An aspartate on one of the target's strands, followed directly by a glycine, lay at the centre of the site, with loops and a short stretch of helix around it. The target was a putative Se/S carrier protein-like domain-containing protein from Carnobacteriaceae, and the binder was a nanobody. All structures and outcomes here were computed from modelled complexes, and none was measured.

Target sequence: MINRQHYGILVFESSSAASQAEIKMTEKNWSCRLIPIPEQLSAGCGLVLQLSVGDLKEIKTFITKEAISCDGIYEVKVSKERKKTVSPWKQ

Starting nanobody: QVQLVESGGGLVQAEGSLRLSCLVSGDVDFSYATGWYRQAPGKQREFVARITFTGKLEYADSVRGRFTISKDNSKKTLYLQMGSLQPEDTAVYYCRLNYGRNYWGQGTQVTVSS

Here is the predicted structure of the unmutated complex.
């Protein structure tokens, strides 16, 4: 299950690419869902794929093997004041 | 602080070649998406080529077959080998790194004479 205060996201070139990735992650039984792109990464509207931090190592291996077009993996932490911090995921 | 510095631009005859370089400095993971964009006078900045987070190479249709993107992770340097250059390739070329935010270089001018 995805921790709402600490989760990973995969960023894609388009919302369509994010939707296709969601299908593939669901087929592999990883918990995932589409969410709006955090404002810290883009001022525009778009979707990213939310995932559990604990799954990110396996997911990185999978997307590399499948050559899934991905712009990056980030961690999101939400403070008690509901402030989001978005940083590049470090393995 | 992250910095991107382009070099290798200049004046070249049509059908000529140039190689652009972008040196990336700072505390970054160079596996993140990085690429080249260009902007001609009076036009919007347009995509040229990029290397994705998974290592996939992607090109705009207008440059496919003529340009080659590559990188050297040990030197944190991104390259664009440009061949069969035409006057319509004249633009300022920018490198980009998508790492937490978009980082852009200052640009390098490429001018292709007929």
């Amino acid at each position: 299950m995805i921790n709402r205060q600490h989760y990973g996201i995969l960023v894609f070139e388009s919302s369509s690419a994010a939707s296709q990735a969601e299908i593939k992650m669901t087929e592999k039984n990883w918990s995932c869902r589409l969410i709006p792109i955090p404002e810290q990464l883009s001022a525009g509207c778009g979707l990213v794929l939310q995932l559990s931090v604990g799954d990110l190592k396996e997911i990185k291996t999978f997307i590399t093997k499948e050559a899934i077009s991905c712009d990056g993996i980030y961690e999101v932490k939400v403070s008690k004041e509901r402030k989001k911090t978005v940083s590049p995921w470090k393995q | 602080q992250v910095q991107l510095v382009e070099s290798g631009g200049g004046l070249v005859q049509a059908e000529g070649s140039l190689r652009l370089s972008c040196l990336v400095s700072g505390d970054v993971d160079f596996s993140y998406a990085t690429g080249w964009y260009r902007q001609a006078p009076g036009k919007q900045r347009e995509f040229v080529a990029r290397i994705t987070f998974t290592g996939k190479l992607e090109y705009a249709d207008s440059v496919r077959g003529r340009f080659t993107i590559s990188k050297d992770n040990s030197k944190k340097t991104l390259y664009l080998q440009m061949g069969s250059l035409q006057p319509e390739d004249t633009a300022v070329y920018y490198c980009r790194l998508n790492y937490g935010r978009n980082y852009w270089g200052q640009g390098t001018q490429v001018t292709v004479s007929s």

Numbering runs sequentially along each chain, with no antibody scheme applied. In the starting model, the target's aspartate, D71, and its E13 formed salt bridges with R50 in the binder's CDR2. The binder's Y32 and F53 lay against the target strand around G72 and I73, while CDR3 reached the target's Y74 and P88. This design was the first template, meaning the best design so far, on which each variant was built and against which it was compared.

When Y32S in CDR1 and T52G in CDR2 were introduced, predicted binding was greatly weakened. Y32 had packed against the target's G72, I73, Y74 and P88 and hydrogen-bonded to the backbone of I73 and W89, whereas T52 only grazed S69 and C70. The variant could not be placed reliably on the target. Losing the ring seemed the likelier cause, though the two substitutions were not separated.

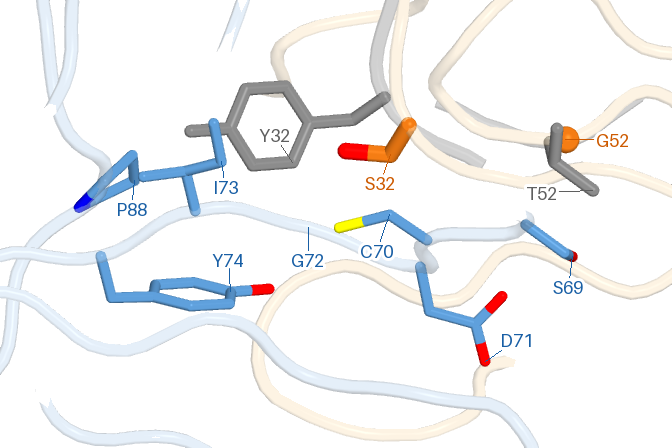
Y32S and T52G near target S69, G72, I73 and Y74, with old side chains in gray, new ones in orange and target residues in blue. Only one of the repeated predictions is pictured each time, with dashes for its possible hydrogen bonds; a bond that most other predictions lack is treated as absent in the text.

Carrying F53K in CDR2, the binder was expected to attach far less firmly. The phenylalanine had covered the target's K60 and C70 through I73, with a backbone hydrogen bond to C70. No dependable pose emerged for lysine, which would probably have brought a positive charge onto a largely nonpolar patch and close to K60.

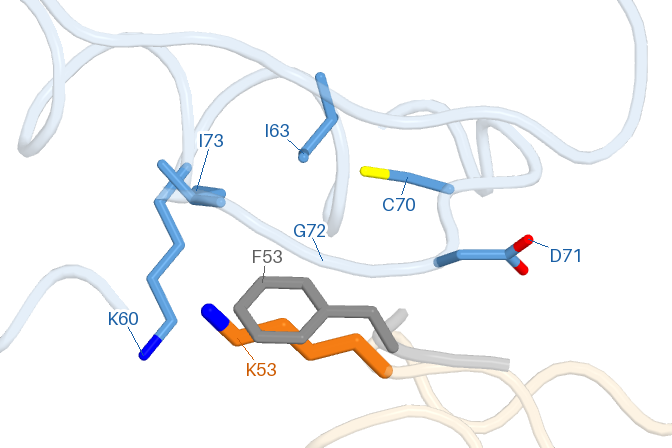
F53K laid onto the earlier design's pose, with target K60, C70, G72 and I73.

For the variant with T54I and E58N in CDR2 and Y99F in CDR3, predicted affinity fell. T54 had rested on the target's helix at I63 and T64 and hydrogen-bonded to the I68 backbone, E58 had bonded to S69, and Y99 had packed on P88. The variant lost two hydroxyls and a charge together, and its uncertain pose left the blame unassigned.

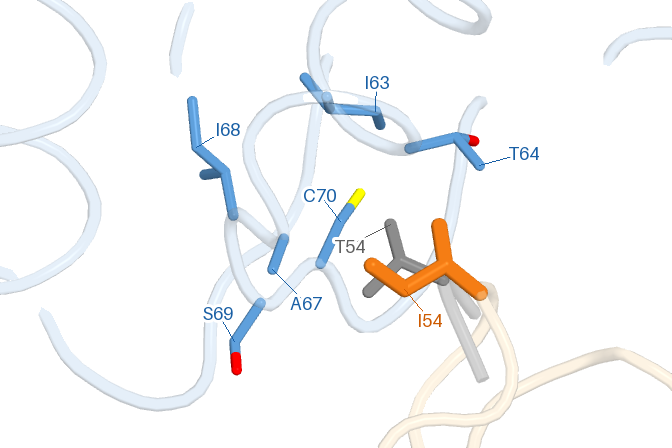
T54I beside target I63, T64 and I68.

Introducing A33L, K56A and N98Y, one in each CDR, left predicted binding essentially unchanged. L33 packed on the target's D71 as alanine had, and A56 gave up only faint contact with A67 and S69. Y98 traded the asparagine's hydrogen bonds to Y74 for light contact with V11, L41, D71 and Y74, while the binder's R50 lost its links to S69 and D71. The contacts did not explain why these losses cost so little, and the starting design remained the template.

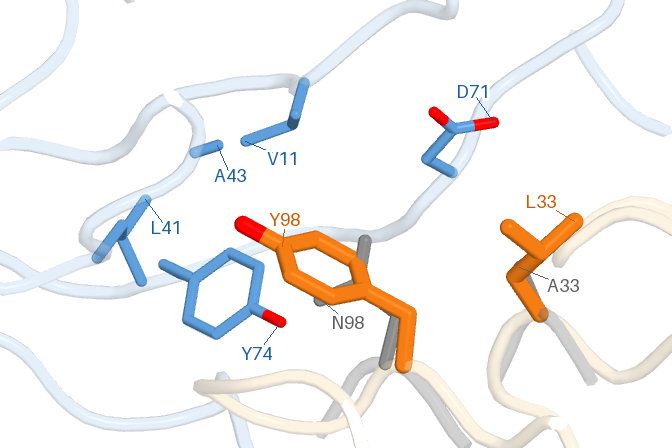
N98Y and A33L with target V11, L41, D71 and Y74.

With Y99I alone, the binder was predicted to hold less firmly. The tyrosine had lain against the target's P88, and the isoleucine variant had no trustworthy placement. Aromatic rings stack well on proline, and a branched aliphatic chain may have been a poor replacement for that flat face.

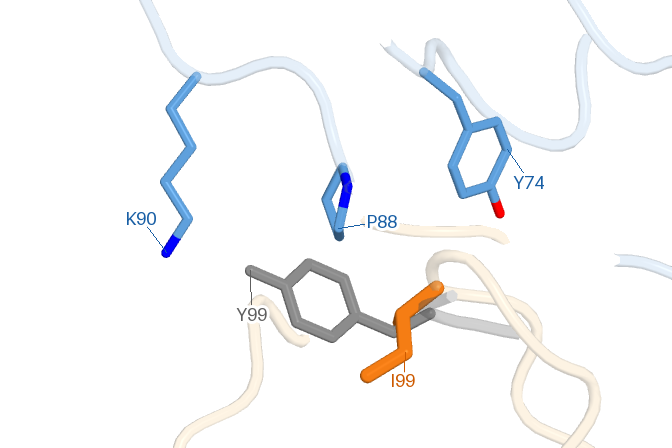
Y99I near target Y74, P88 and K90.

For F53I, computed affinity dropped. Isoleucine kept the position nonpolar, yet no convincing pose replaced the phenylalanine's contacts along the target's C70 to I73. Branching next to the backbone may have crowded a residue whose main chain had to bond with C70.

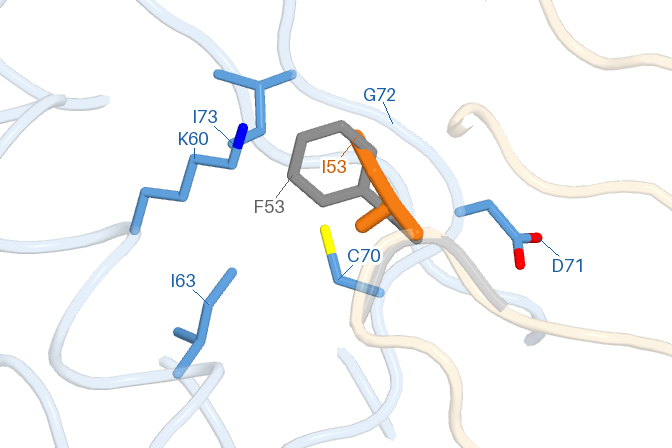
F53I against target K60, C70, D71, G72 and I73.

When Y99G was introduced, modelled binding was weakened. Glycine left nothing to cover the target's P88 and may also have loosened CDR3. The pose was again uncertain, but the result agreed with Y99I in suggesting that the ring was useful.

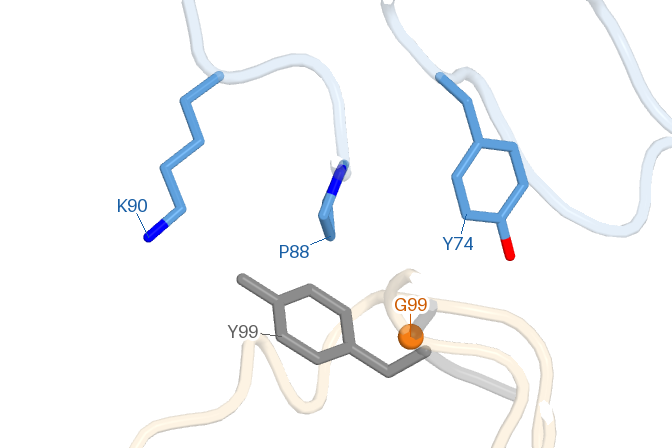
Y99G near target Y74, P88 and K90.

Carrying Y32G, the binder was expected to attach less firmly. This removed the side chain that had spanned the target's G72, I73, Y74 and P88, and no reliable complex was obtained. With T52 untouched this time, the result tied a cost to position 32 itself.

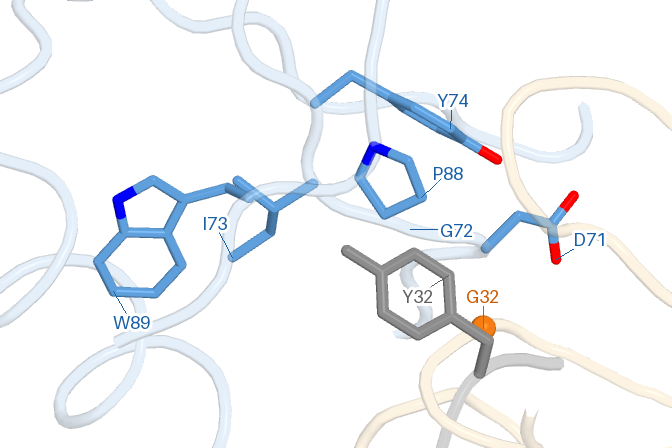
Y32G with target G72, I73, Y74, P88 and W89.

For Y32W, predicted affinity also fell, with the placement unresolved. Tryptophan offered a larger ring for the same target surface but lacked the tyrosine's hydroxyl. Taken with serine and glycine, it suggested that the site suited tyrosine's particular size and hydrogen-bonding reach.

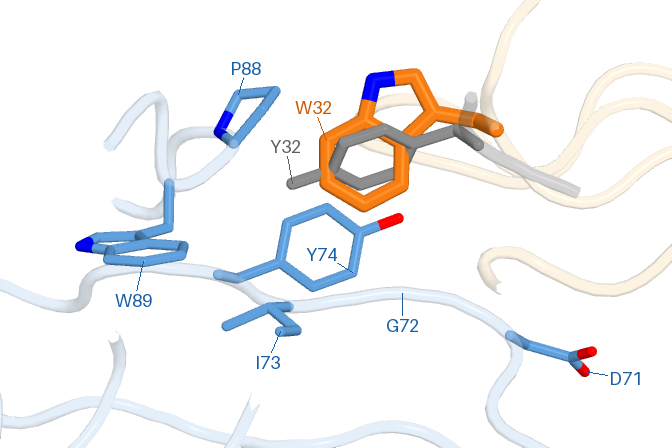
Y32W with target G72, I73, Y74, P88 and W89.

Introducing T54D with N98Y weakened predicted binding and left the pose in doubt. Threonine had touched the target's I63 and T64 and bonded to the I68 backbone, and asparagine had bonded to Y74. N98Y had already appeared in a neutral variant, so suspicion fell on the aspartate, a charge beside a nonpolar side chain and backbone carbonyls, although it was never tested alone.

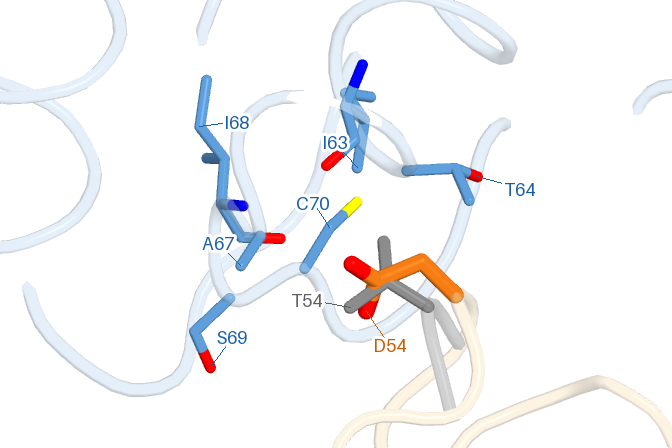
T54D beside target I63, T64 and I68.

With T52S and F53L in CDR2 and N98V in CDR3, the binder was predicted to attach far more firmly. S52 packed on the target's S69, which threonine had only grazed. L53 kept the backbone bond to C70 and the packing from C70 to I73, but no longer reached K60. V98 gave up the hydrogen bonds to Y74 and just brushed it and D71.

Elsewhere, the binder's K56 settled against S69 and its R96 gained a salt bridge with E13, while Y32 lost its bond to W89. The interface may have seated better as a whole, but no single substitution could be credited. This variant became the template.

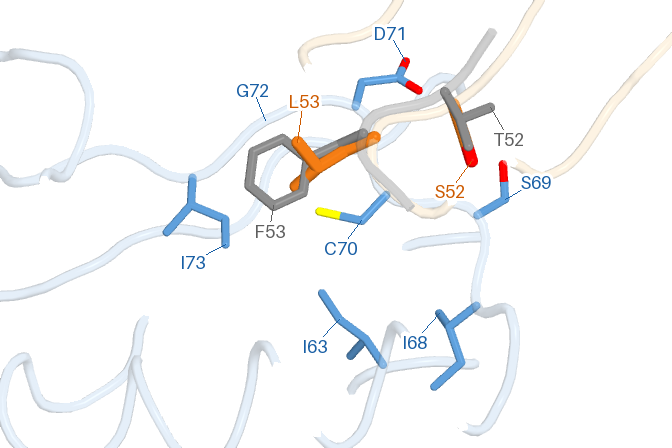
F53L and T52S along target S69, C70, D71, G72 and I73.

For the variant combining Y32H and A33N in CDR1 with R50H in CDR2, predicted affinity fell steeply. In the template, Y32 lay on the target's G72 and Y74 and bonded to I73, A33 paired its backbone with D71, and R50 bridged E13 and D71 and bonded to S69. No credible pose remained. Histidine, shorter than arginine and mostly uncharged, probably could not serve both carboxylates, though any of the three substitutions could have contributed.

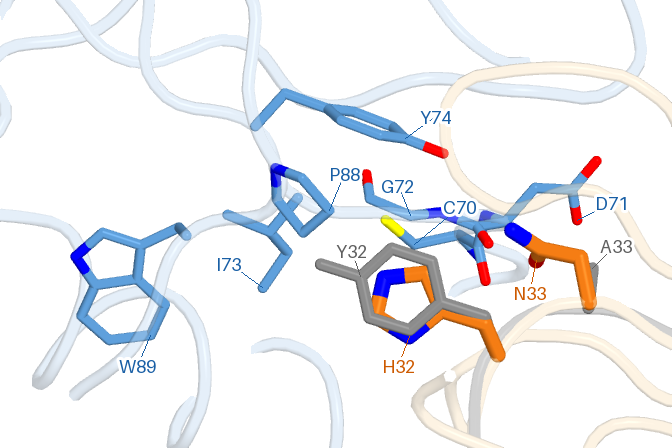
Y32H and A33N laid onto the earlier design's pose, with target D71, G72, I73 and Y74.

When L53M was introduced, computed binding was weakened. Methionine reproduced leucine's contacts with the target's C70 through I73, and the differences appeared nearby. The binder's R50 and E58 lost their hydrogen bonds to S69, T54 lost contact with T64, and E58 came close to the like-charged E13. A small shift of CDR2 in this template may have been responsible, and leucine was kept.

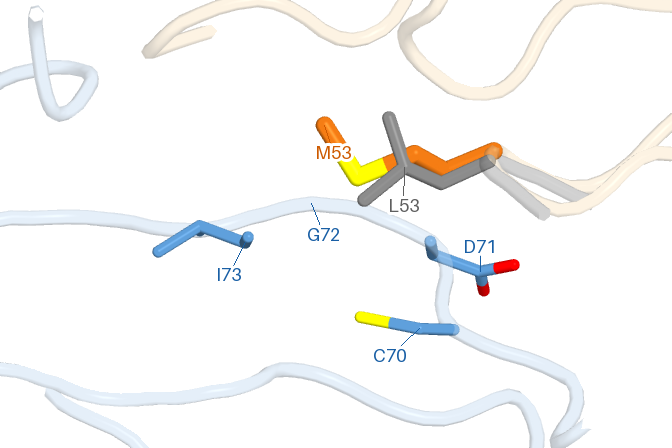
L53M against target C70, D71, G72 and I73.

Carrying G100F in CDR3, the binder was expected to attach more firmly. Glycine had offered only a backbone hydrogen bond to the target's Y74. Phenylalanine kept it, added a backbone bond with S42, and packed against L41, Y74, V86, S87 and P88. The ring apparently filled a largely hydrophobic patch that had been left uncovered, and this single substitution was carried into the template.

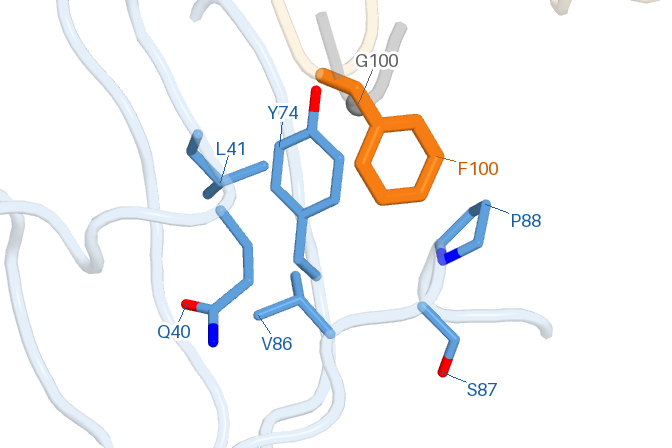
G100F among target L41, Y74, V86, S87 and P88.

For S52T with L53M, both in CDR2, predicted affinity rose. T52 packed on the target's S69 as serine had. M53 retained the backbone bond to C70 and the packing on D71 and I73, while exchanging packing on C70 for G72. These small differences did not explain the gain. Since L53M alone had fared worse earlier, its effect seemed to depend on the restored T52, on F100, or on both. The pair was carried forward.

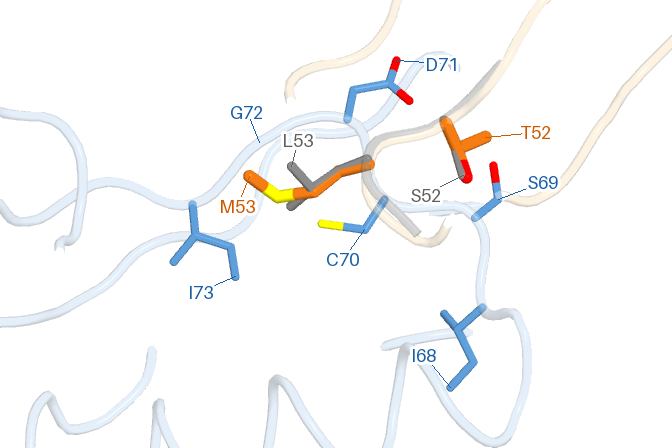
L53M and S52T along target S69, C70, D71, G72 and I73.

Introducing R50S, M53L and T54N into CDR2 greatly weakened predicted binding. L53 still bonded to the target's C70 and packed on the strand. N54 kept threonine's contacts and added a hydrogen bond to the I63 backbone. S50, however, made no lasting contact, so its predecessor's salt bridges to E13 and D71 were gone. The binder's V98 also left A43, while K56 gained a bond to the A67 backbone. Losing arginine was the most plausible cause, and the extra hydrogen bonds did not make up the deficit.

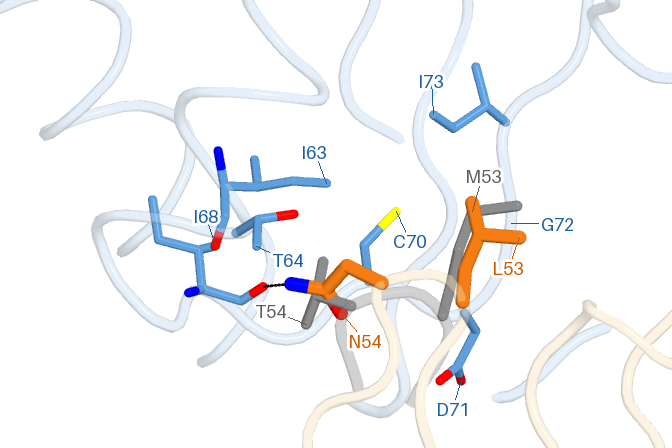
T54N and M53L with target I63, T64, I68, C70 and I73.

With R50Y and T54L in CDR2 and Y99W in CDR3, the binder was predicted to hold far less firmly. The substitutions removed the charge facing the target's E13 and D71, removed the hydroxyl near the I68 backbone, and enlarged the ring over P88. The complex could not be modelled with confidence, so their separate costs were unknown, and none was kept.

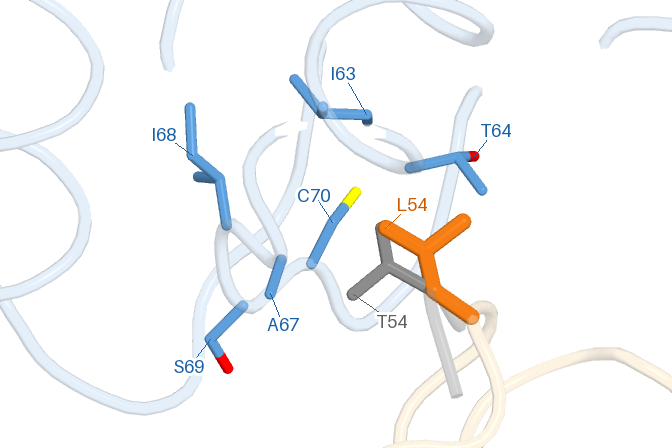
T54L beside target I63, T64 and I68.

The best design overall was the template produced by S52T and L53M. With threonine restored at 52, it differed from the start only by F53M, N98V and G100F. Its predicted binding was far better than the starting design's, and its interface was modelled with confidence.

Final nanobody: QVQLVESGGGLVQAEGSLRLSCLVSGDVDFSYATGWYRQAPGKQREFVARITMTGKLEYADSVRGRFTISKDNSKKTLYLQMGSLQPEDTAVYYCRLVYFRNYWGQGTQVTVSS

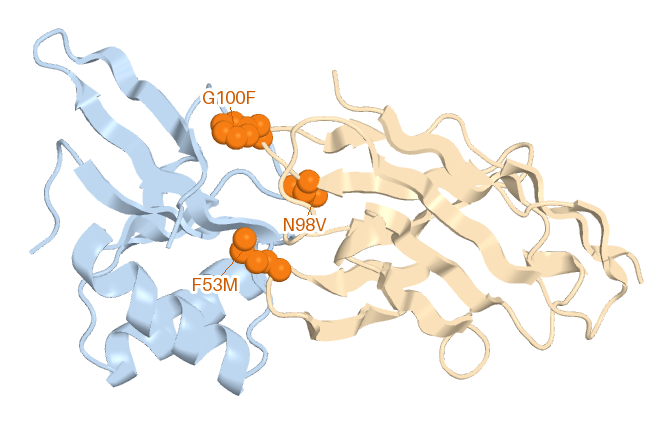
The whole final complex, with the target in pale blue, the binder in pale orange and side chains that differ from the start as orange spheres.

The predictions favored a binder with positive charge at the target's acidic centre and well-fitted nonpolar side chains around it. In the final model, the binder's R50 bridged E13 and D71, supported by R96 and framework Y37 at E13, while D29 paired with the target's K90. Every variant that replaced R50 fared far worse, although each carried other substitutions.

Over the target's G72 to Y74, the predictions favored tyrosine at binder position 32. Position 53 suited a nonpolar side chain without branching next to the backbone, leaving its main chain free to bond with C70, and the choice between leucine and methionine depended on context. Small hydroxyl residues at 52 and 54 fitted against S69 and the helix. In CDR3, valine served at 98, tyrosine at 99 covered P88, and phenylalanine at 100 gave the clearest single gain by filling the patch around L41, Y74 and V86. The changes to avoid, on these predictions, were shrinking or enlarging Y32, putting lysine or isoleucine at 53, removing the ring at 99, and giving up the charge at 50.